The starting design is a 78-residue minibinder whose first and third helices lie along the target, with the second helix adding a contact beside them. The target is a DUF3800 domain-containing protein from Archaeoglobaceae. The structures and the outcomes below are computed, not measured.

Target sequence: MIYVFIDESGDLGFKETSSRYYVIASVETKDESKIRDVFKKIRKKLGKKKRDIPEFKFSKTNRKIKLLILSKLSELDLSFSAVVLRKESVYPHLRNKQQILHNYITGFIVEVLPLHCRSKIQVVVDKFLSKESDVENFNRYLEYKIGKVCNNLGIIEPSITISHESSQRRPGLQAADFVAGAIFNRYERNVDDYYNLIKPKIKILKERF

Starting binder sequence: NSSDEGYSWYRDAAAKALLEGLQEIKDQIEAGDDSPKKISEYALVKRLAQRAKQARSYDEVDEVLDDHGEERAALQRQ

Computed backbone of the complex, before any changes:
Amino acid sequence: MIYVFIDESGDLGFKETSSRYYVIASVETKDESKIRDVFKKIRKKLGKKKRDIPEFKFSKTNRKIKLLILSKLSELDLSFSAVVLRKESVYPHLRNKQQILHNYITGFIVEVLPLHCRSKIQVVVDKFLSKESDVENFNRYLEYKIGKVCNNLGIIEPSITISHESSQRRPGLQAADFVAGAIFNRYERNVDDYYNLIKPKIKILKERF
Amino acid sequence: NSSDEGYSWYRDAAAKALLEGLQEIKDQIEAGDDSPKKISEYALVKRLAQRAKQARSYDEVDEVLDDHGEERAALQRQ
């Protein structure tokens, strides 16, 4: 079983206050328990008052702890991948067409999947996409794209399940949040500190536009 | 197969968005914003709207969106 945890950083807004970039990041691992152990150890270091947090979030974590988490995740036998969208290049009249953008951007996930493996793959996505109809549309579109890519490459489509789960219960999703945040900070804010820690473990980094 | 017919909402929505943008670019040109760059943008969006209307799959719609993003990024770097 190979797990692929997916999370995003940035927003899909096109206002003056919206991010310029949107990042889809993945964490690929055969053993999520190693990720769990990293967060468990770091939680113990936070002291009693801070141990009560329901989950680690990149945006709610101070710089010192961000660096520690990313350093420890990068020591594990796993890989990171990402697709970075430069939103300025997106056609302005698409920015109010959320269903189109959602489908288009969901297709980027296929680029980070280990489709040549013979192992079963579980793709785990943060549940924040949330309506049952949106979840079904996401899964249907992603399954279509996976099948099309496998057919075009002449490979046997691997057994893939797609689950939408809470990051509070999945340390892999918390890791994906930190990887997405690290990459987002490089592109959006020209901050390389976080990115440099994860760079040796990045398998795929693709820039769109 | 049935997946080819399931894309029509995606095709129609993408084509509509491109046509709305095409009209806006046309209005800007008629109002005097008629630089070579703006005229090139008009020609690009016109071509892509036509391709979107003729798309036969999710992939062909995605190709239109990819090409729009790539060519728009090239124009912005000029």

On the binder's first helix, Trp9, Tyr10, Ala13 and Ala17 pack along the target's Lys97 to Asn103 stretch, while Glu24 hydrogen-bonds to the target's His93. On the third helix, Tyr58 rests on target Tyr141 and Tyr144, Asp59 and Asp62 pair with Lys145, Asp66 pairs with Arg208, and Arg72 reaches the segment around Glu88. Each step below edits the running best, which at first is this design.

The first step makes three edits: valine in place of Ala13, alanine in place of Tyr58, and glutamate in place of Asp59. The complex formed by the target and the binder bearing them is likely looser than with the running best, which stays. Ala13 packs on the target's Ile100, Tyr58 on Tyr141 and Tyr144, and Asp59 forms a salt bridge with Lys145. The variant's pose is too uncertain to show what replaces these contacts. Alanine has no ring to offer two tyrosines, which may contribute, but the edits are not separated.

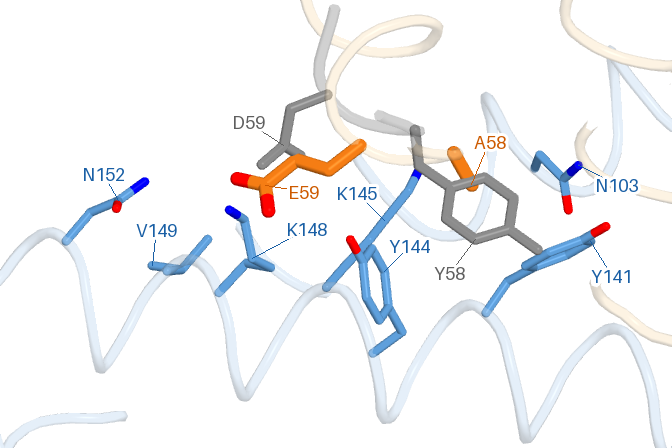
Alanine in place of Tyr58 and glutamate in place of Asp59, with old side chains gray, new ones orange and target residues, including Tyr141, Tyr144 and Lys145, blue. Here and below, any dashes link polar atoms that lie close in one sampled model; only those that persist from model to model count as bonds in the text.

The second step puts isoleucine in place of Ala17, aspartate in place of Glu20, and glutamate in place of Asp66. The variant is annotated, by prediction, as affinity-lowering, so the running best is unchanged. Ala17 packs on the target's Lys97, Glu20 only grazes His93 and Lys97, and Asp66 both hydrogen-bonds to Tyr104 and forms a salt bridge with Arg208. Again the model gives no dependable view of the new contacts. The swap at 66 keeps the charge but lengthens the side chain, so a disturbed fit is possible, though not shown.

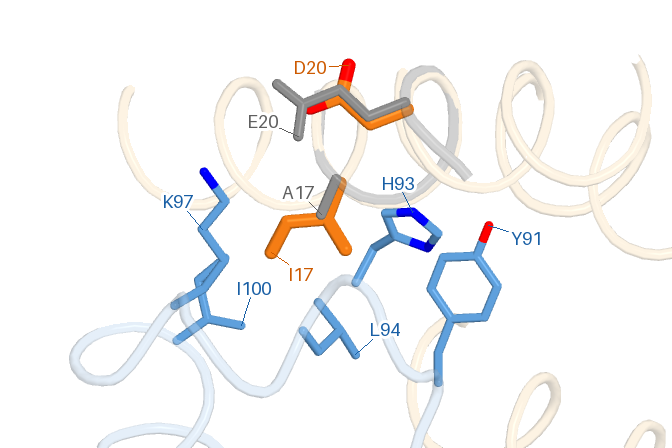
Isoleucine in place of Ala17 and aspartate in place of Glu20, laid onto the earlier design's pose, near target Tyr91, His93, Leu94, Lys97 and Ile100.

The third step is a single edit, tyrosine in place of Arg72, near the end of the third helix. The variant is predicted to bind much more strongly than the running best, and it becomes the new one. The arginine side chain hydrogen-bonds to the backbone of target Glu88 and packs on Ser89 and Pro92. The tyrosine gives up that bond but packs on Ser89, Val90, Tyr91 and Pro92. A broad aromatic ring probably suits this largely nonpolar patch better than a charged chain. Elsewhere, Asp59 gains a hydrogen bond to Tyr144, while Trp9 and Tyr10 leave Asn103.

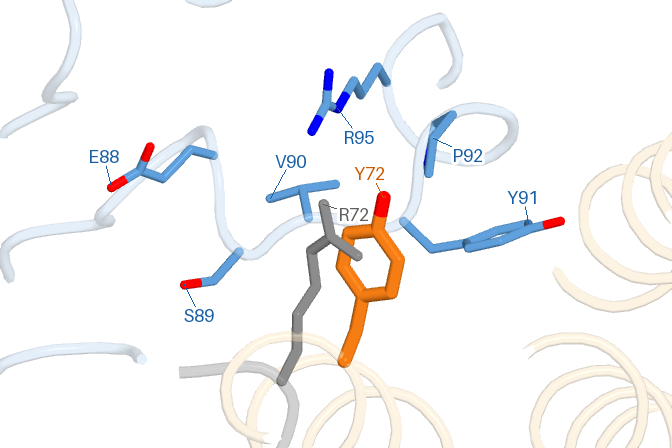
Tyrosine in place of Arg72, beside target Glu88, Ser89, Val90, Tyr91, Pro92 and Arg95.

The fourth step combines lysine in place of Ser8, glycine in place of Ala13, and phenylalanine in place of Tyr58. Following these edits, the complex with the target is predicted to be more stable, and the variant is carried forward. Position 8 touches nothing steadily before or after, and glycine at 13 keeps only a marginal contact with Lys97 and Ile100. Phe58 still packs on target Tyr141 and Tyr144 and now also on Arg140. Losing the hydroxyl while keeping the ring may favor this greasy contact, but the three edits are untested apart.

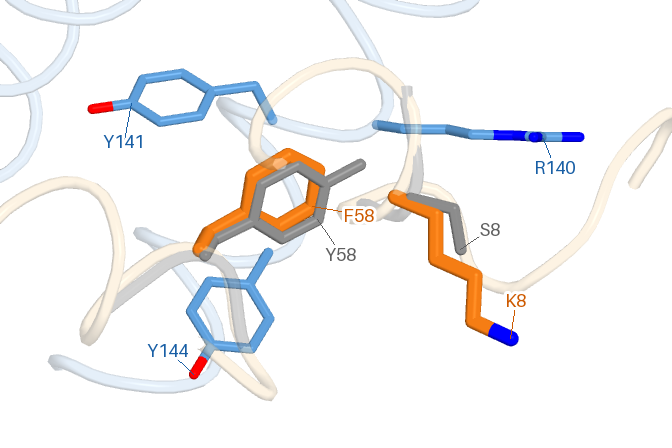
Phenylalanine in place of Tyr58 and lysine in place of Ser8, with target Arg140, Tyr141 and Tyr144.

The fifth step makes one edit, asparagine in place of Asp33, in a loop. It is expected to make binding no different, and the running best stays. Neither side chain has a steady contact with the target, so removing the negative charge here probably has little to act on.

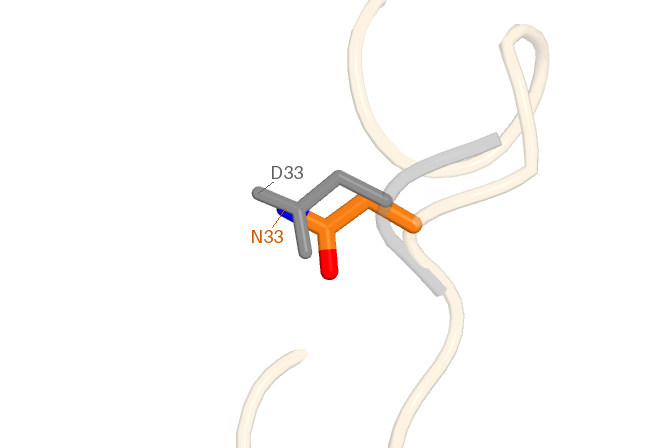
Asparagine in place of Asp33, with no target residue close enough to be drawn.

The sixth step places aspartate at Gln50 and methionine at Gly69. With these edits, the binder appears, in the model, to bind the target far less tightly, and they are dropped. Position 50 has no steady contact either way. Gly69 lies close to target Ser89 and Phe209 with little real contact, whereas Met69 packs on Val90, Tyr104 and Phe209. Yet Ala17 loses His93 and Leu94, and Asp62 no longer packs on Tyr104. The bulk of methionine may be shifting the binder at the expense of its other contacts.

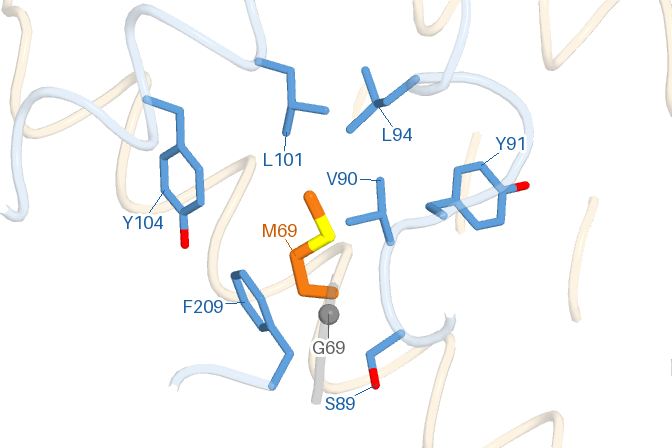
Methionine in place of Gly69, near target Ser89, Val90, Tyr91, Leu94, Leu101, Tyr104 and Phe209.

The seventh step again puts methionine in place of Gly69, now with glutamine in place of Leu19 and alanine in place of Glu30. The complex formed by the target and this binder is likely much looser than with the running best, which remains. Positions 19 and 30 lack steady target contacts before and after. Met69 packs on target Val90 and Tyr104, but the salt bridges from Asp59 to Lys145 and from Asp66 to Arg208 disappear. The same crowding by a larger side chain could explain this, though neither step tests methionine alone.

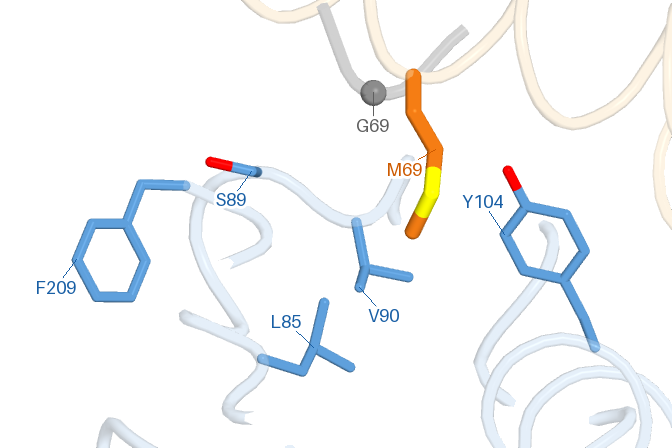
Methionine in place of Gly69, near target Leu85, Ser89, Val90, Tyr104 and Phe209.

The eighth step introduces tyrosine in place of Leu18, tyrosine in place of Glu24, and alanine in place of Ser57. The variant is annotated as strongly affinity-lowering in the predictions, and the running best holds. Leu18 packs on target Tyr91 and Leu94, but Tyr18 keeps only Tyr91. Glu24 hydrogen-bonds to His93, while Tyr24 merely packs on it. Ser57's slight contact with Tyr144 vanishes, as does Asp59's salt bridge with Lys145. The lost polar and charged contacts plausibly matter, but no single edit can be blamed.

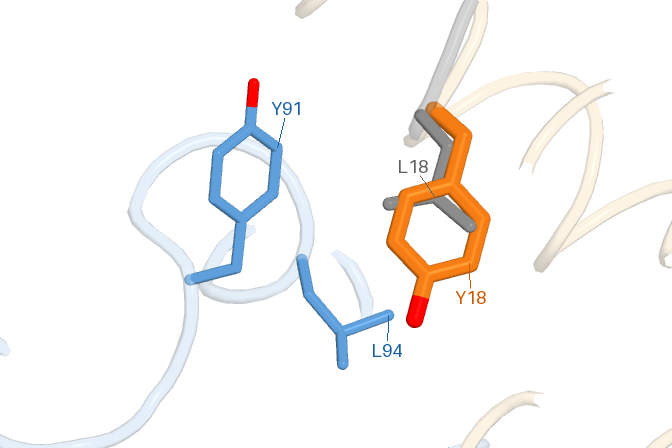
Tyrosine in place of Leu18, with target Tyr91 and Leu94.

The ninth step pairs lysine in place of Glu20 with methionine in place of Leu44. The variant is predicted to bind more strongly than the running best and replaces it. Glu20 only grazes target His93; Lys20 packs on it. Leu44, on the second helix, has no steady contact, while Met44 packs on Tyr91. Nearby, Glu41 gains a hydrogen bond to Tyr91. Longer side chains at 20 and 44 probably help by reaching the target, though their shares are unknown.

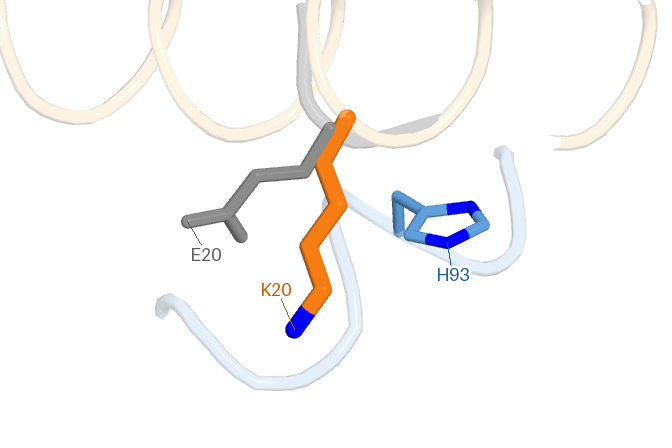
Lysine in place of Glu20, beside target His93.

The tenth step puts phenylalanine in place of Trp9 and asparagine in place of Phe58. Following these edits, the complex with the target is predicted to be far less stable, so they are not kept. Trp9 packs on target Gln99, Ile100 and Asn137; the smaller Phe9 just skims the first two. Asn58 still packs on Tyr141 and Tyr144 but loses Arg140. Less aromatic surface at both positions is a likely cause, with the balance between them unresolved.

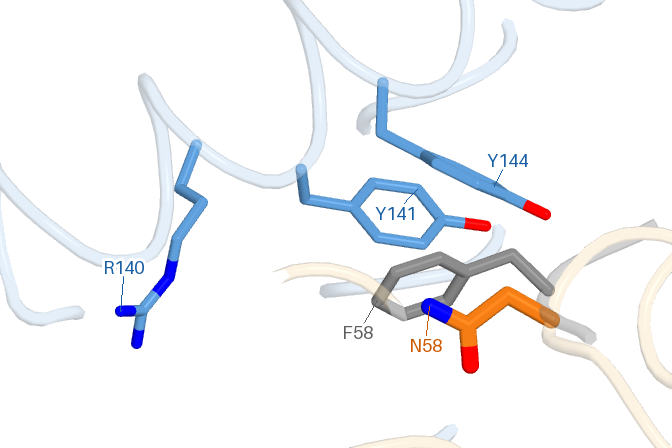
Asparagine in place of Phe58, with target Arg140, Tyr141 and Tyr144.

The eleventh step is one edit, glutamine in place of Glu41. It is predicted to make binding weaker, and the running best is retained. Glu41 hydrogen-bonds to target Tyr91 and packs on it; Gln41 hardly meets it. Met44 also leaves Tyr91, though Leu18 now packs there. The two side chains are nearly the same size, so the lost negative charge is the likeliest cause.

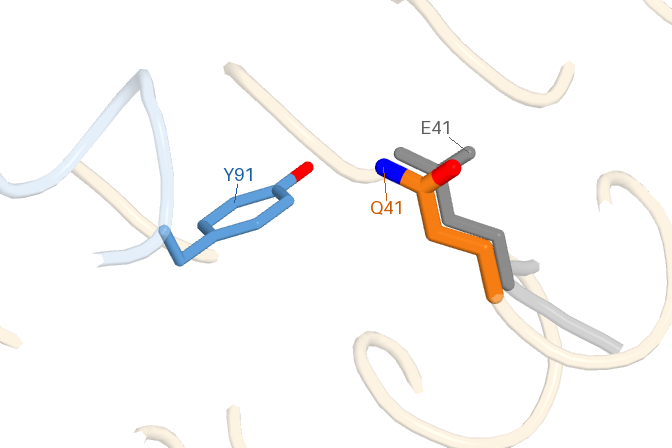
Glutamine in place of Glu41, beside target Tyr91.

The twelfth step sets isoleucine in place of Asp62 and phenylalanine in place of His68. With them, the binder appears, by prediction, to bind the target far less tightly, and the running best stands. Asp62 hydrogen-bonds to target Tyr141 and forms a salt bridge with Lys145. The side chain of His68 hydrogen-bonds to the backbone of Tyr91 and packs on Val90, Leu94 and Phe209. The new contacts cannot be read reliably, but neither replacement can supply the polar bonds, a probable reason for the drop.

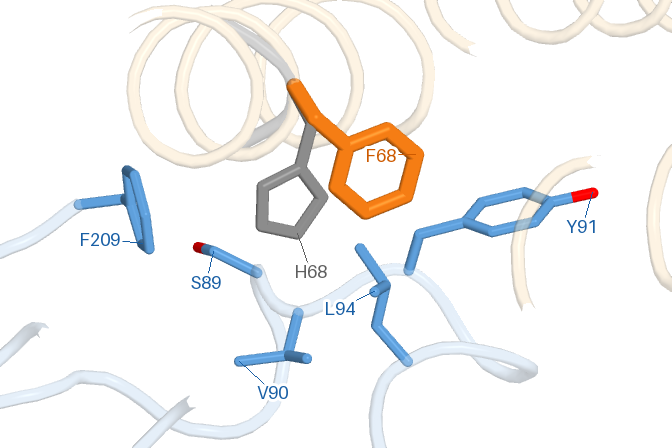
Phenylalanine in place of His68, laid onto the earlier design's pose, near target Ser89, Val90, Tyr91, Leu94 and Phe209.

The thirteenth step brings threonine in place of Glu24 and tryptophan in place of Asp62. The complex formed by the target and this binder is likely much looser than with the running best, which is kept. Glu24 is bonded to target His93, and Asp62 to Tyr141 and Lys145. The variant's arrangement is not predicted clearly. Both edits remove a negative charge, and at 62 tryptophan cannot pair with the lysine, so lost charge is a reasonable suspect.

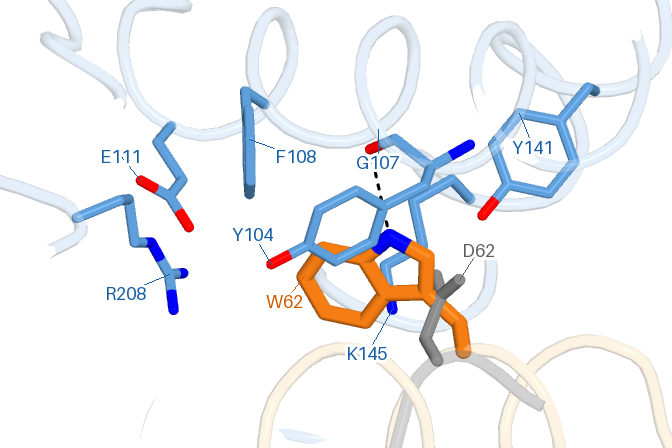
Tryptophan in place of Asp62, near target Tyr104, Gly107, Phe108, Glu111, Tyr141, Lys145 and Arg208.

The fourteenth step has a single edit, proline in place of Tyr10. The variant is annotated as strongly affinity-lowering, again a prediction, and is set aside. Tyr10 packs on target Ile100 and Tyr141 from within the first helix. No trustworthy pose shows what proline does instead, but it lacks the aromatic ring and fits poorly inside a helix, which probably accounts for the loss.

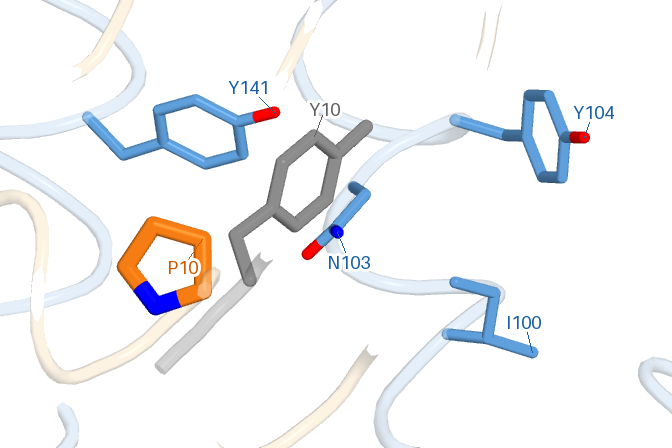
Proline in place of Tyr10, near target Ile100, Asn103, Tyr104 and Tyr141.

The fifteenth step joins glycine in place of Glu24, tyrosine in place of Glu41, and leucine in place of Phe58. The variant is predicted to bind much less strongly than the running best, which is unchanged. Glu24 and Glu41 hydrogen-bond to target His93 and Tyr91, and Phe58 packs on Arg140, Tyr141 and Tyr144. The replacement contacts remain unresolved. Two acids and an aromatic ring are lost together, so the damage cannot be divided among them.

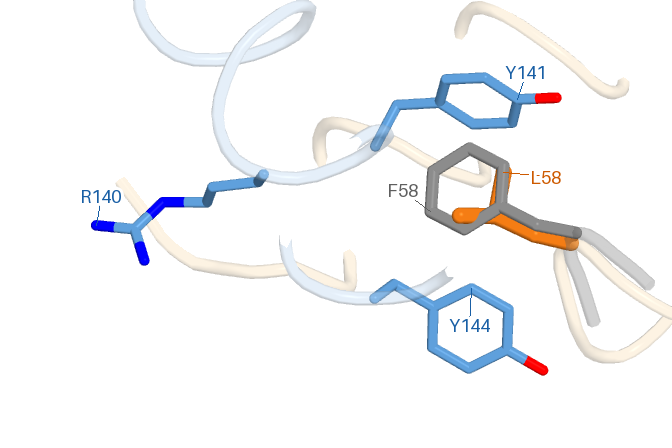
Leucine in place of Phe58, with target Arg140, Tyr141 and Tyr144.

The overall best is therefore the variant from the ninth step, predicted to bind far better than the starting design. It carries Lys8, Gly13, Lys20, Met44, Phe58 and Tyr72.

Final binder sequence: NSSDEGYKWYRDGAAKALLKGLQEIKDQIEAGDDSPKKISEYAMVKRLAQRAKQARSFDEVDEVLDDHGEEYAALQRQ

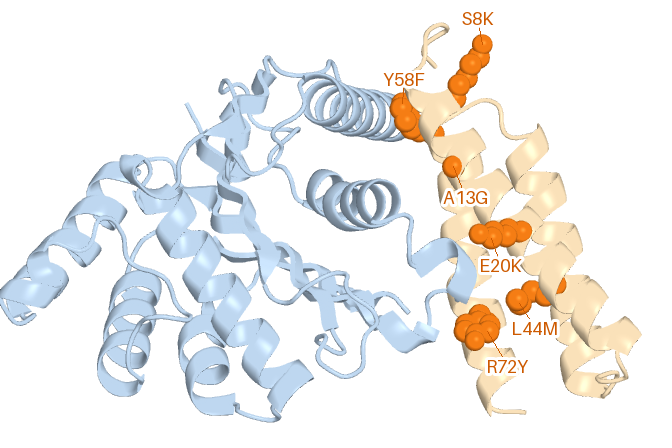
The whole final complex, with the target pale blue, the binder pale orange and the side chains that differ from the start shown as orange spheres.

For this target, the predictions favor an aromatic side chain at binder position 72, against Ser89 to Pro92; that edit was tested alone. They also favor an aromatic at 58, against Tyr141 and Tyr144: phenylalanine appears in a gain, while alanine, asparagine and leucine appear only in losses, always alongside other edits. Tyr10 is best kept, since proline alone is costly there, and Trp9 probably is too.

Acidic side chains suit the positions facing His93, Tyr91 and the basic residues. Glu41 has the clearest support, from a single edit; Glu24 and Asp62 fail in company whenever replaced, and Asp59 and Asp66 are best left as aspartate. Lysine at 20 and methionine at 44 look helpful as a pair, and His68 is worth keeping for its bond to the Tyr91 backbone. What to avoid is bulk at Gly69, where added contacts twice accompany a large predicted loss, and any trade of the acidic contacts for greasy surface. Position 33, away from the target, tolerates a change of charge.